User: The target is an acylphosphatase from an unclassified Acinetobacter: MRYLKLTIQGLVQGVGFRRWFMEQALKLHLTGYVKNMDNGDVEAIIVGTYQDVNDMIKLAMAGPHNSKVKQIFYEDLIDIKERDFDNFQIRQ

The starting binder is a nanobody: QVQLQESGGGLVQAGGSLRLSCTASGRTDSTEFTGWFRQAPGKEREFVATVYFKGGDIDYADSVKGRFTISRDNAKNTVYLQMNSLKPEDTAVYYCAALGEPLNNRRRHQLYWGQGTQVTVSS

Structure prediction before any mutation:
Amino acid sequence: MRYLKLTIQGLVQGVGFRRWFMEQALKLHLTGYVKNMDNGDVEAIIVGTYQDVNDMIKLAMAGPHNSKVKQIFYEDLIDIKERDFDNFQIRQ
Amino acid sequence: QVQLQESGGGLVQAGGSLRLSCTASGRTDSTEFTGWFRQAPGKEREFVATVYFKGGDIDYADSVKGRFTISRDNAKNTVYLQMNSLKPEDTAVYYCAALGEPLNNRRRHQLYWGQGTQVTVSS
């Protein structure tokens, strides 16, 4: 299992990014969340197999139509193994 | 820090071949993967092919599987995309991308993009 925090920068708010992200994550059987940040970034937590997490990163690099993903930062999380996500949701 | 430069794009007839190159300059201690994405006018940017640094795993989009081959030459810091049996629907700007750790921020991986190279496949 890989637990990943993503910070996604670019033209990523107001373009259907969070809904698209959730749809892809559900297809890949990922759990976690996606949310808009006040500074214009999108933050996500994704949890799943290494293959499914890597596939989600590749999808996020492309993004949906009308988005422009300039930058992705990610880091592996090691302190959430007692806190599992049981779904994937858009958070506010 | 990391700069990516694509080359090898151009105009080719359907059924033809092109080889794209992506050369990296700068340094990273680890690159998670390097790969190719493409975007046709009016369409989403889509994944084409990647080579994963750890383990050497290779992925292709279903639409190019069997026709495109990704490879790398670590001595030249170059990733290649050999595109065979090209179709008009392969027409797009092709972007090289890499995801890795910058030398001065080793806790976060970050994305690097090239400028893009045009591939046009005529019928």
């Amino acid at each position: 299992m890989r637990y990943l925090k993503l910070t996604i920068q670019g033209l990523v708010q107001g373009v259907g990014f969070r809904r698209w992200f959730m749809e892809q994550a559900l297809k890949l059987h990922l759990t976690g969340y996606v949310k808009n940040m006040d500074n214009g970034d999108v933050e996500a937590i994704i949890v799943g197999t290494y293959q499914d997490v890597n596939d989600m990163i590749k999808l996020a690099m492309a993004g949906p139509h009308n988005s422009k993903v300039k930058q992705i930062f990610y880091e592996d999380l090691i302190d959430i193994k007692e806190r599992d996500f049981d779904n994937f949701q858009i958070r506010q | 820090q990391v700069q990516l430069q694509e080359s090898g794009g151009g105009l080719v007839q359907a059924g033809g071949s092109l080889r794209l190159s992506c050369t990296a300059s700068g340094r990273t201690d680890s690159t998670e993967f390097t790969g190719w994405f493409r975007q046709a006018p009016g369409k989403e940017r889509e994944f084409v092919a990647t080579v994963y640094f750890k383990g050497g795993d290779i992925d292709y989009a279903d639409s190019v599987k069997g026709r495109f081959t990704i490879s790398r030459d670590n001595a030249k810091n170059t990733v290649y995309l050999q595109m065979n049996s090209l179709k008009p629907e392969d027409t797009a700007v092709y972007y090289c991308a890499a995801l890795g750790e910058p030398l001065n921020n080793r806790r976060r991986h970050q994305l690097y993009w090239g400028q893009g190279t045009q591939v046009t496949v005529s019928s």

Where do they meet?

Advisor: The nanobody covers a target helix bearing Asn54, Ile57, Lys58 and Met61, the loop after it, and the strand running through Gln71 to Tyr74. CDR1, CDR2 and framework residues face the helix, while CDR3 pairs with the strand through backbone hydrogen bonds. Numbering is sequential along each chain, with no antibody scheme. All structures and binding effects here are computed, and none is measured experimentally.

User: What does the first round, p.Arg107Leu in CDR3, do?

Advisor: Predicted affinity stays about level. Arg107 only grazes the target's Tyr74 and Glu75, and leucine makes no lasting contact, so the positive charge seems to contribute little. The starting design remains the running best.

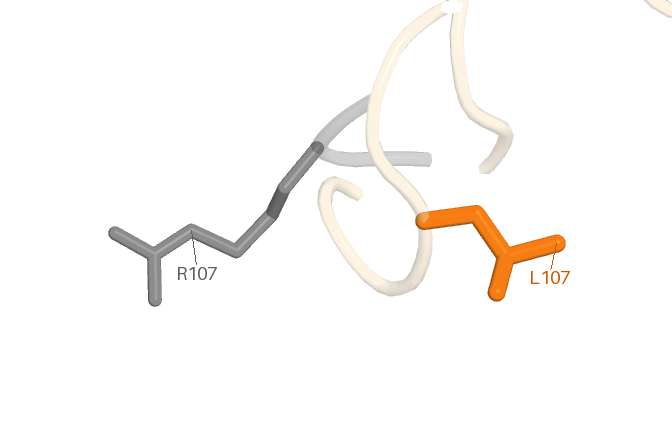
The p.Arg107Leu substitution, with the old side chain gray and the new one orange; target residues are blue in close-ups, but none is near enough to appear here. The close-ups each come from a single predicted structure, whose polar contacts are dashed; the text goes by what most predictions agree on, which may be fewer bonds.

User: And p.Leu111Gln, further along CDR3?

Advisor: Predicted affinity falls. Leu111 rests against the target's Met61 and Ile72, while its backbone hydrogen-bonds to Gln71 and Ile72. The glutamine variant cannot be placed reliably, so its contacts are unknown, but a polar amide probably suits this greasy patch poorly.

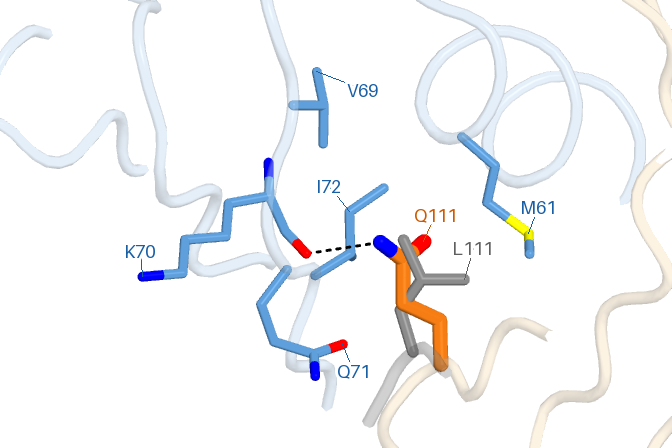
The p.Leu111Gln substitution beside target Met61, Gln71 and Ile72.

User: What about p.Phe33Trp in CDR1?

Advisor: It lowers predicted affinity. Phe33 lies on Ile57 and Met61 of the target helix, and with tryptophan no dependable complex emerges. Both side chains are aromatic, so the likely difficulty is fitting the larger ring system.

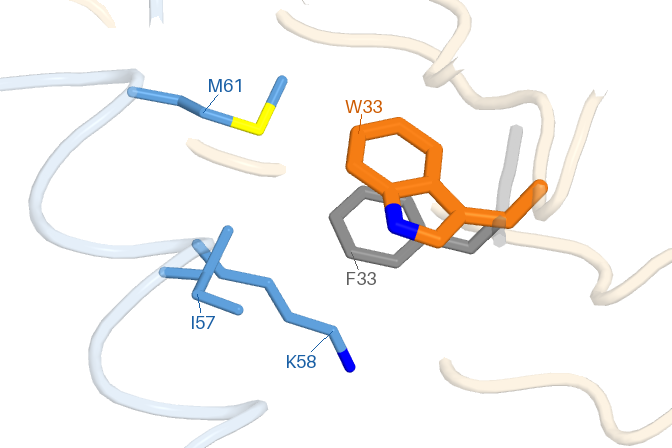
The p.Phe33Trp substitution with target Ile57, Lys58 and Met61.

User: How does p.His109Leu in CDR3 fare?

Advisor: Predicted affinity drops. His109 leans on the target's Tyr74, and their backbones share a hydrogen bond. The leucine variant has no trustworthy binding geometry. Leucine has the same backbone groups, so its branched side chain may interfere with positioning them.

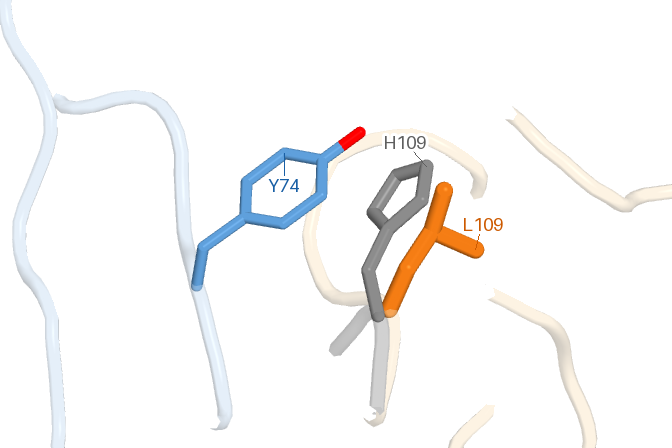
The p.His109Leu substitution next to target Tyr74.

User: And p.His109Arg at the same position?

Advisor: There is little change in predicted affinity. Arginine keeps both the backbone bond and the packing with target Tyr74. It appears to stand in for histidine without adding anything, and is not carried forward.

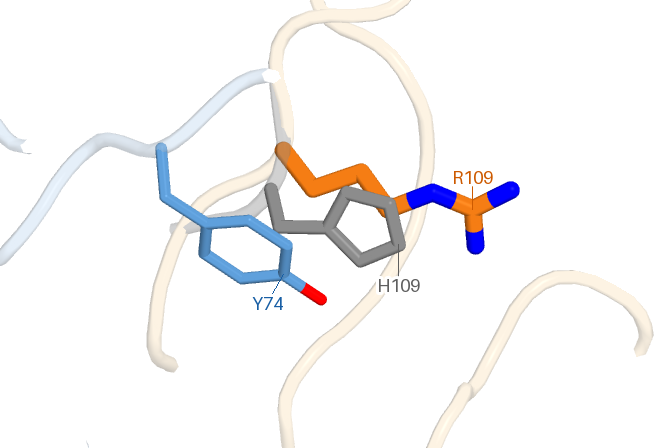
The p.His109Arg substitution next to target Tyr74.

User: What happens with p.Thr50Pro in CDR2?

Advisor: Predicted affinity falls. Thr50 only brushes the target's Lys58, and the proline variant's placement is uncertain. So faint a contact hardly explains the loss. Proline restricts the backbone and lacks an amide hydrogen, so it may distort the nanobody itself.

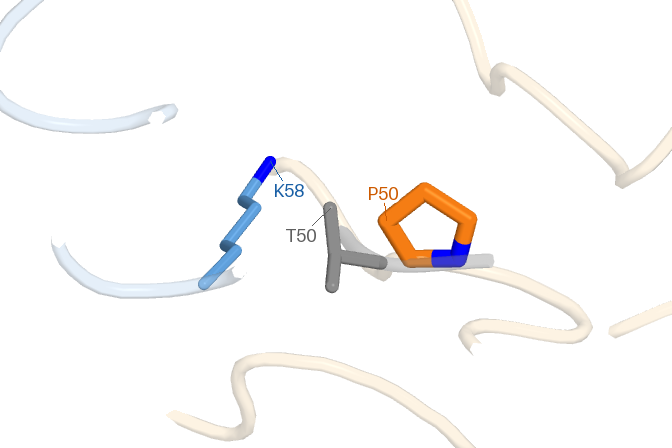
The p.Thr50Pro substitution near target Lys58.

User: Back in CDR1, what does p.Phe33Asp do?

Advisor: It reduces predicted affinity. The ring that covers target Ile57 and Met61 gives way to a short, charged group, and no reliable arrangement results. Together with the tryptophan round, this suggests a need for a hydrophobic side chain of about phenylalanine's size.

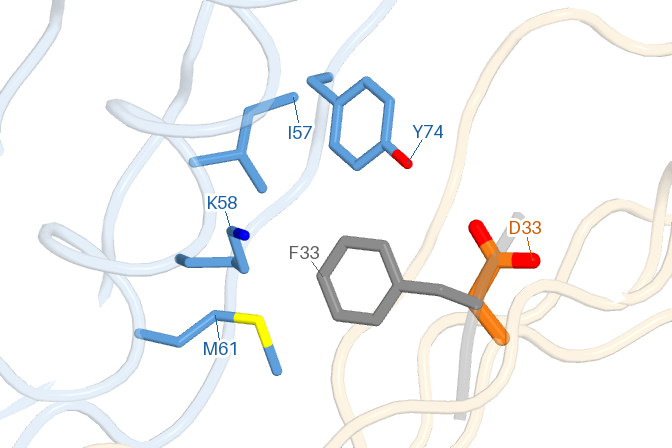
The p.Phe33Asp substitution with target Ile57, Lys58, Met61 and Tyr74.

User: What about p.His109Gly?

Advisor: Predicted affinity rises sharply, and this becomes the running best. Glycine gives up histidine's packing on target Tyr74 but keeps the backbone bond. Elsewhere in CDR3, Leu99 now reaches target Ile57, the Gly100 backbone hydrogen-bonds to target Tyr74, and Pro102 settles against that same tyrosine. Removing the side chain plausibly gives the loop the room or flexibility to close around the target, trading a local contact for a better overall fit.

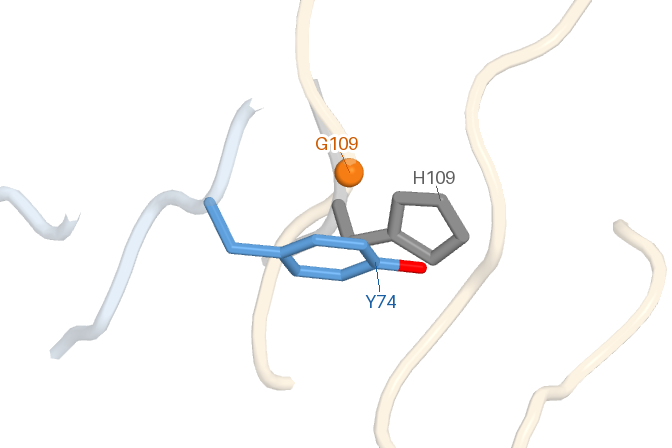
The p.His109Gly substitution next to target Tyr74.

User: With Gly109 in place, what does p.Glu32Tyr in CDR1 do?

Advisor: Predicted affinity rises, so the running best now carries Tyr32 and Gly109. Glu32 forms a salt bridge with target Arg2 and a hydrogen bond to target Tyr74. Tyrosine instead hydrogen-bonds to the target's Arg2 and Asn54, linking a strand to the helix. The binder's Trp113 also gains a hydrogen bond to the backbone of target Val69 and packing on target Lys70. Tyrosine's longer reach, with these adjustments, seems to outweigh the lost charge pair.

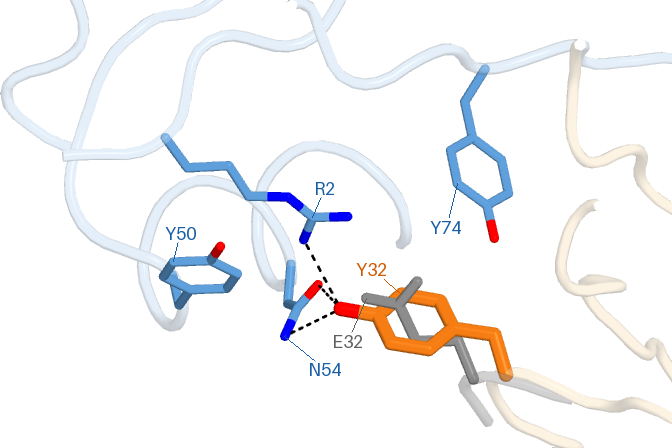
The p.Glu32Tyr substitution among target Arg2, Tyr50, Asn54 and Tyr74.

User: How does p.Tyr52Met in CDR2 compare with that design?

Advisor: Predicted affinity falls steeply. Tyr52 sits against target Asn54, which methionine only skims. The binder's Phe37, which in the running best touches target Lys58 and Ala62, loses those contacts. Binder Tyr32 gains packing on target Arg2, and binder Thr50 a hydrogen bond to target Lys58, without making up the difference. The flat ring may help seat the nanobody on the helix as a flexible chain cannot.

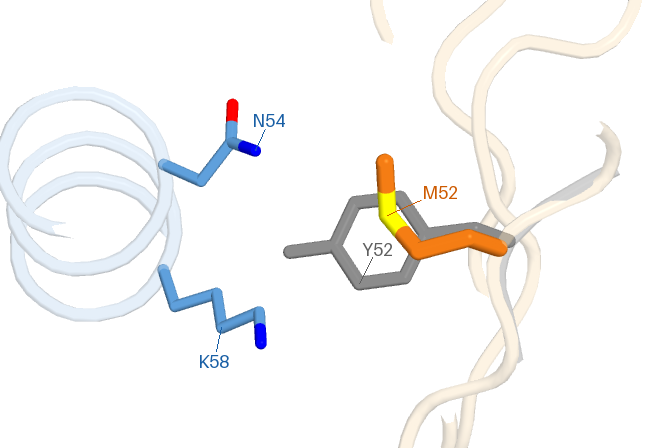
The p.Tyr52Met substitution with target Asn54 and Lys58.

User: And p.Leu111Phe in CDR3?

Advisor: This brings a large fall in predicted affinity. Phenylalanine keeps the backbone bonds and the contacts with target Met61 and Ile72, while exchanging packing on Gln71 for Ile57. However, binder Phe37 comes away from target Lys58 and Ala62, and binder Trp113 loses its bond to target Val69. The bigger ring probably pushes the framework out of position. Given the glutamine result, both size and hydrophobicity seem to matter here.

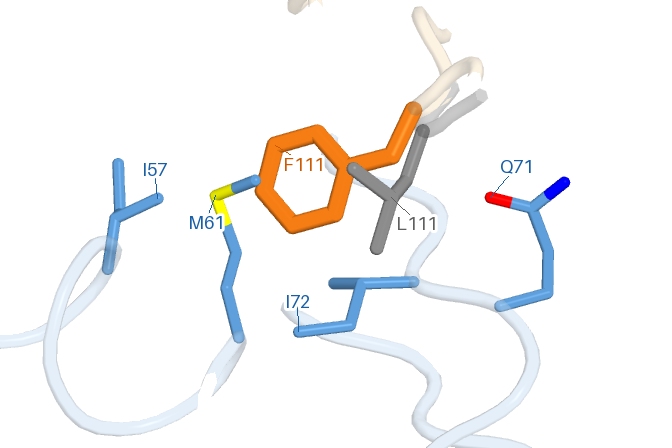
The p.Leu111Phe substitution among target Ile57, Met61, Gln71 and Ile72.

User: What does p.Glu101Thr in CDR3 do?

Advisor: Predicted affinity drops a long way. Both residues merely graze target Tyr74, so direct contacts do not explain it. Binder Tyr32 gains packing on target Arg2, while binder Phe37 and Trp113 lose theirs on target Lys58 and Lys70, respectively. An indirect effect on loop shape is possible.

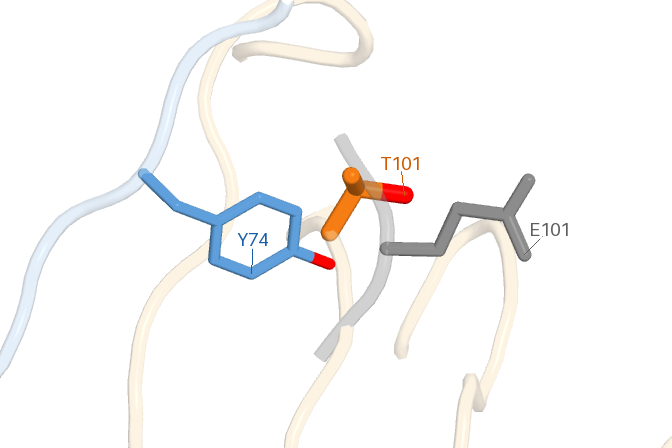
The p.Glu101Thr substitution near target Tyr74.

User: And p.Glu101Arg?

Advisor: Predicted affinity falls. Arginine forms a salt bridge with target Asp76, and binder Tyr32 gains packing on the target's Arg2 and Tyr74, but the backbone bond from binder Gly100 to Tyr74 disappears. The new charge pair may come at the cost of the loop's fit. Glu101 stays.

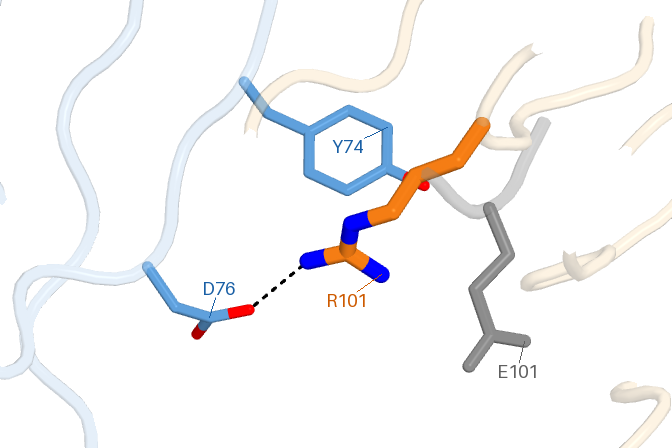
The p.Glu101Arg substitution with target Tyr74 and Asp76.

User: Returning to position 109, what about p.Gly109Ile?

Advisor: The fall in predicted affinity is large. Gly109 holds target Tyr74 through its backbone alone, and the isoleucine variant cannot be positioned with confidence. A side chain that branches right beside the backbone probably takes away room or flexibility that the loop uses.

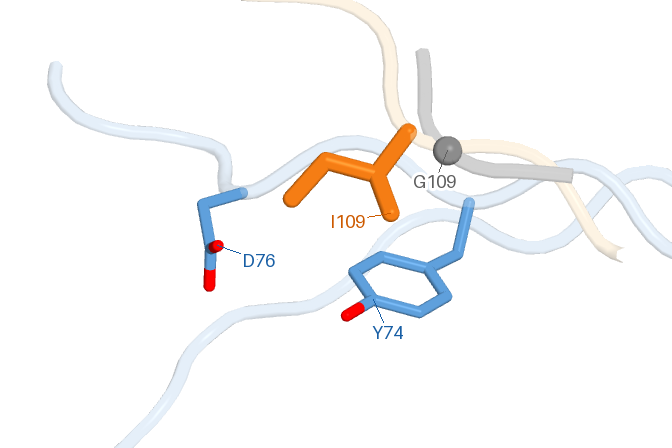
The p.Gly109Ile substitution with target Tyr74 and Asp76.

User: What happens next door, with p.Gln110Val?

Advisor: Predicted affinity falls heavily. Gln110 lies against target Phe73, between the binder residues that pair with the target strand. No credible complex is available for valine, which may be too short or too branched to lie along that ring. Greater hydrophobicity does not guarantee better packing.

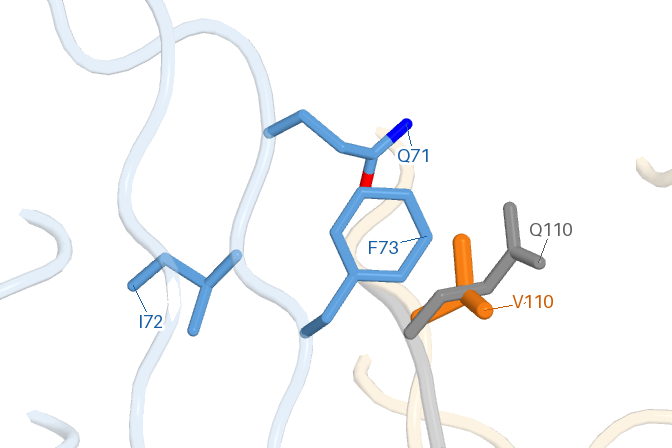
The p.Gln110Val substitution beside target Gln71, Ile72 and Phe73.

User: And p.Gly109Leu?

Advisor: It sharply lowers predicted affinity. The variant's placement is unreliable, leaving the fate of the backbone bond to target Tyr74 unknown. Leucine now trails both histidine and glycine here, consistent with branched hydrophobic bulk getting in the way.

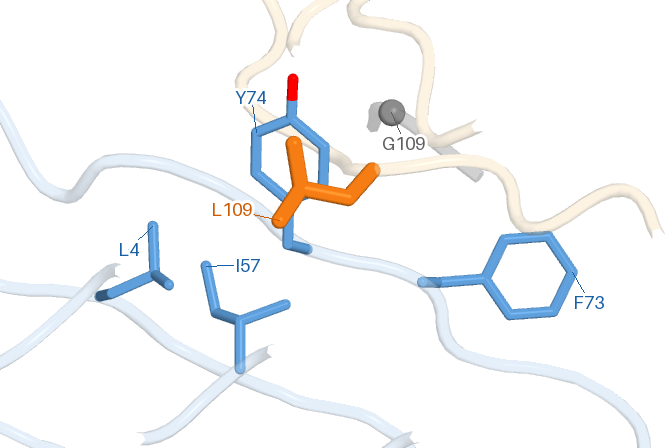
The p.Gly109Leu variant laid onto the earlier design's pose, with target Leu4, Ile57, Phe73 and Tyr74.

User: How about p.Gly109Asp?

Advisor: Predicted affinity is essentially unchanged, and Gly109 stays. Aspartate touches target Gln71 instead of bonding to Tyr74. The binder also loses Gly100's bond to target Tyr74, Arg108's packing on target Phe73 and Leu111's backbone pairing with target Ile72. In return, its Tyr32 meets target Tyr74, its Asp59 hydrogen-bonds to target Gln51, and its Gln110 backbone bonds to target Gln71. This looks like a different arrangement of similar merit, so an unchanged outcome need not mean an unchanged interface.

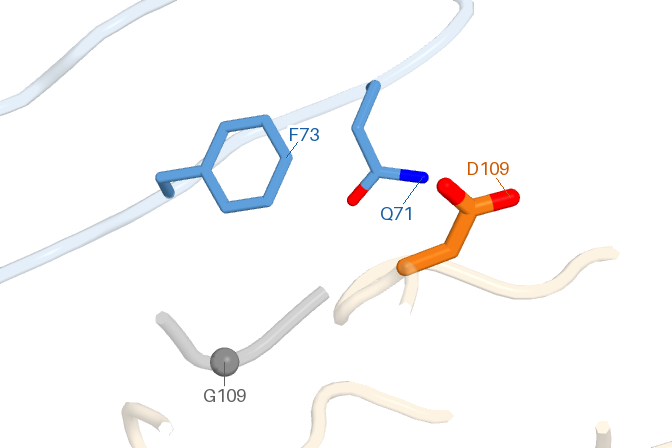
The p.Gly109Asp substitution, with the old binder laid onto the new pose beside target Gln71 and Phe73.

User: What does p.Gly109Lys do?

Advisor: Predicted affinity falls far below that of the running best. In place of glycine's defined pairing with target Tyr74, there is no dependable geometry to inspect. Since arginine only matches histidine, and both lack glycine's advantage, side-chain size is a plausible cause.

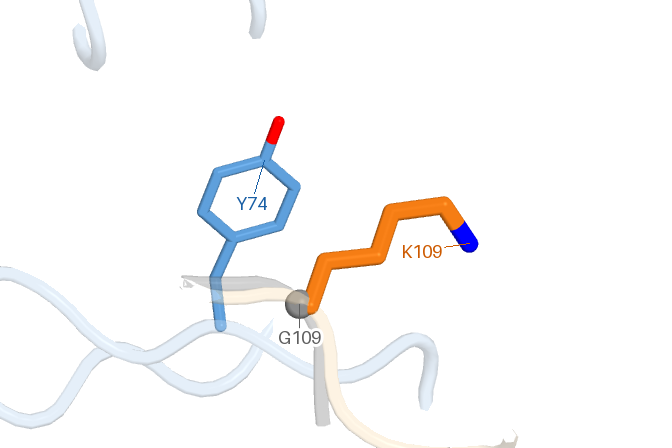
The p.Gly109Lys substitution next to target Tyr74.

User: And p.Tyr52Trp in CDR2?

Advisor: Predicted affinity drops greatly. Tryptophan keeps the contact with target Asn54 and adds Ile57, while binder Tyr32 gains packing on target Arg2 and binder Glu44 a hydrogen bond to target His65. But binder Phe37 leaves target Lys58 and Ala62, binder Gly100 loses its bond to target Tyr74, and binder Glu101 approaches the like-charged target Asp76. Accommodating the larger ring apparently disturbs the wider interface.

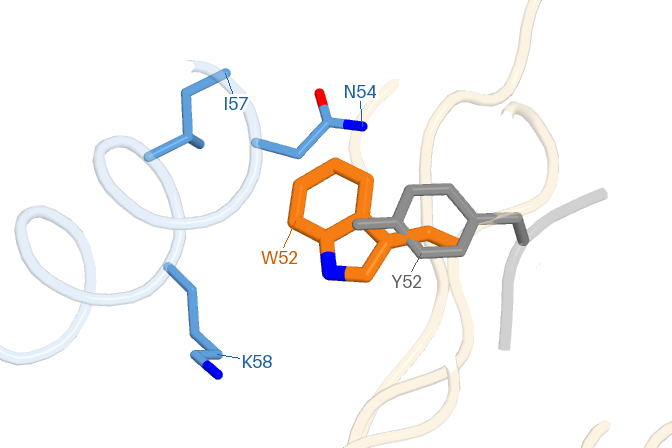
The p.Tyr52Trp substitution with target Asn54, Ile57 and Lys58.

User: Which design comes out best overall?

Advisor: The one carrying p.Glu32Tyr and p.His109Gly. Its predicted affinity is far above that of the starting design, and its interface is modelled with confidence.

Its sequence is: QVQLQESGGGLVQAGGSLRLSCTASGRTDSTYFTGWFRQAPGKEREFVATVYFKGGDIDYADSVKGRFTISRDNAKNTVYLQMNSLKPEDTAVYYCAALGEPLNNRRRGQLYWGQGTQVTVSS

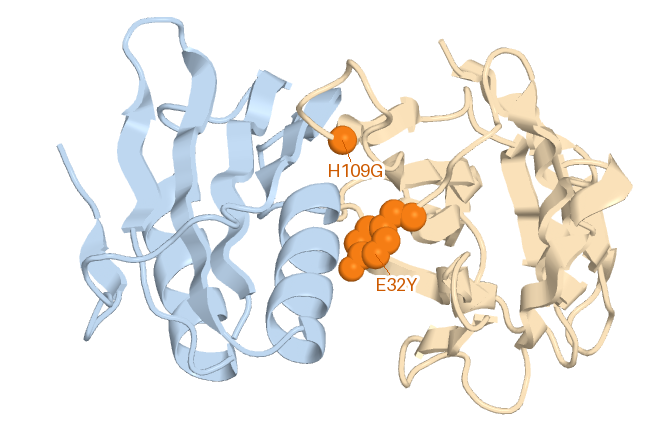
The whole final complex, with the target pale blue, the binder pale orange and the side chains that differ from the start as orange spheres.

User: What does this target want from a binder?

Advisor: The predictions favor closely fitted hydrophobic side chains around target Met61, supplied by the binder's Phe33, Phe37, Leu111 and Trp113. At positions 33 and 111, both the larger and the more polar replacements do worse. Near target Asn54, they favor tyrosine at binder position 52 for packing, and at 32 for hydrogen bonds that also reach target Arg2. The binder's Asp59 pairs with target Lys58, and its Glu44 meets the target loop at Pro64 and His65, though no round tests either.

Along the target strand, they favor CDR3 backbone pairing with Ile72 and Tyr74, with binder Gln110 against target Phe73 and glycine at binder position 109. Aspartate there does about as well through different contacts. Glu101 is worth keeping despite its faint contact, whereas position 107 tolerates leucine in the starting design.

The predictions argue against bulky side chains at 109, proline at 50, and substitutions that win a local contact while loosening the framework from the helix or CDR3 from the strand.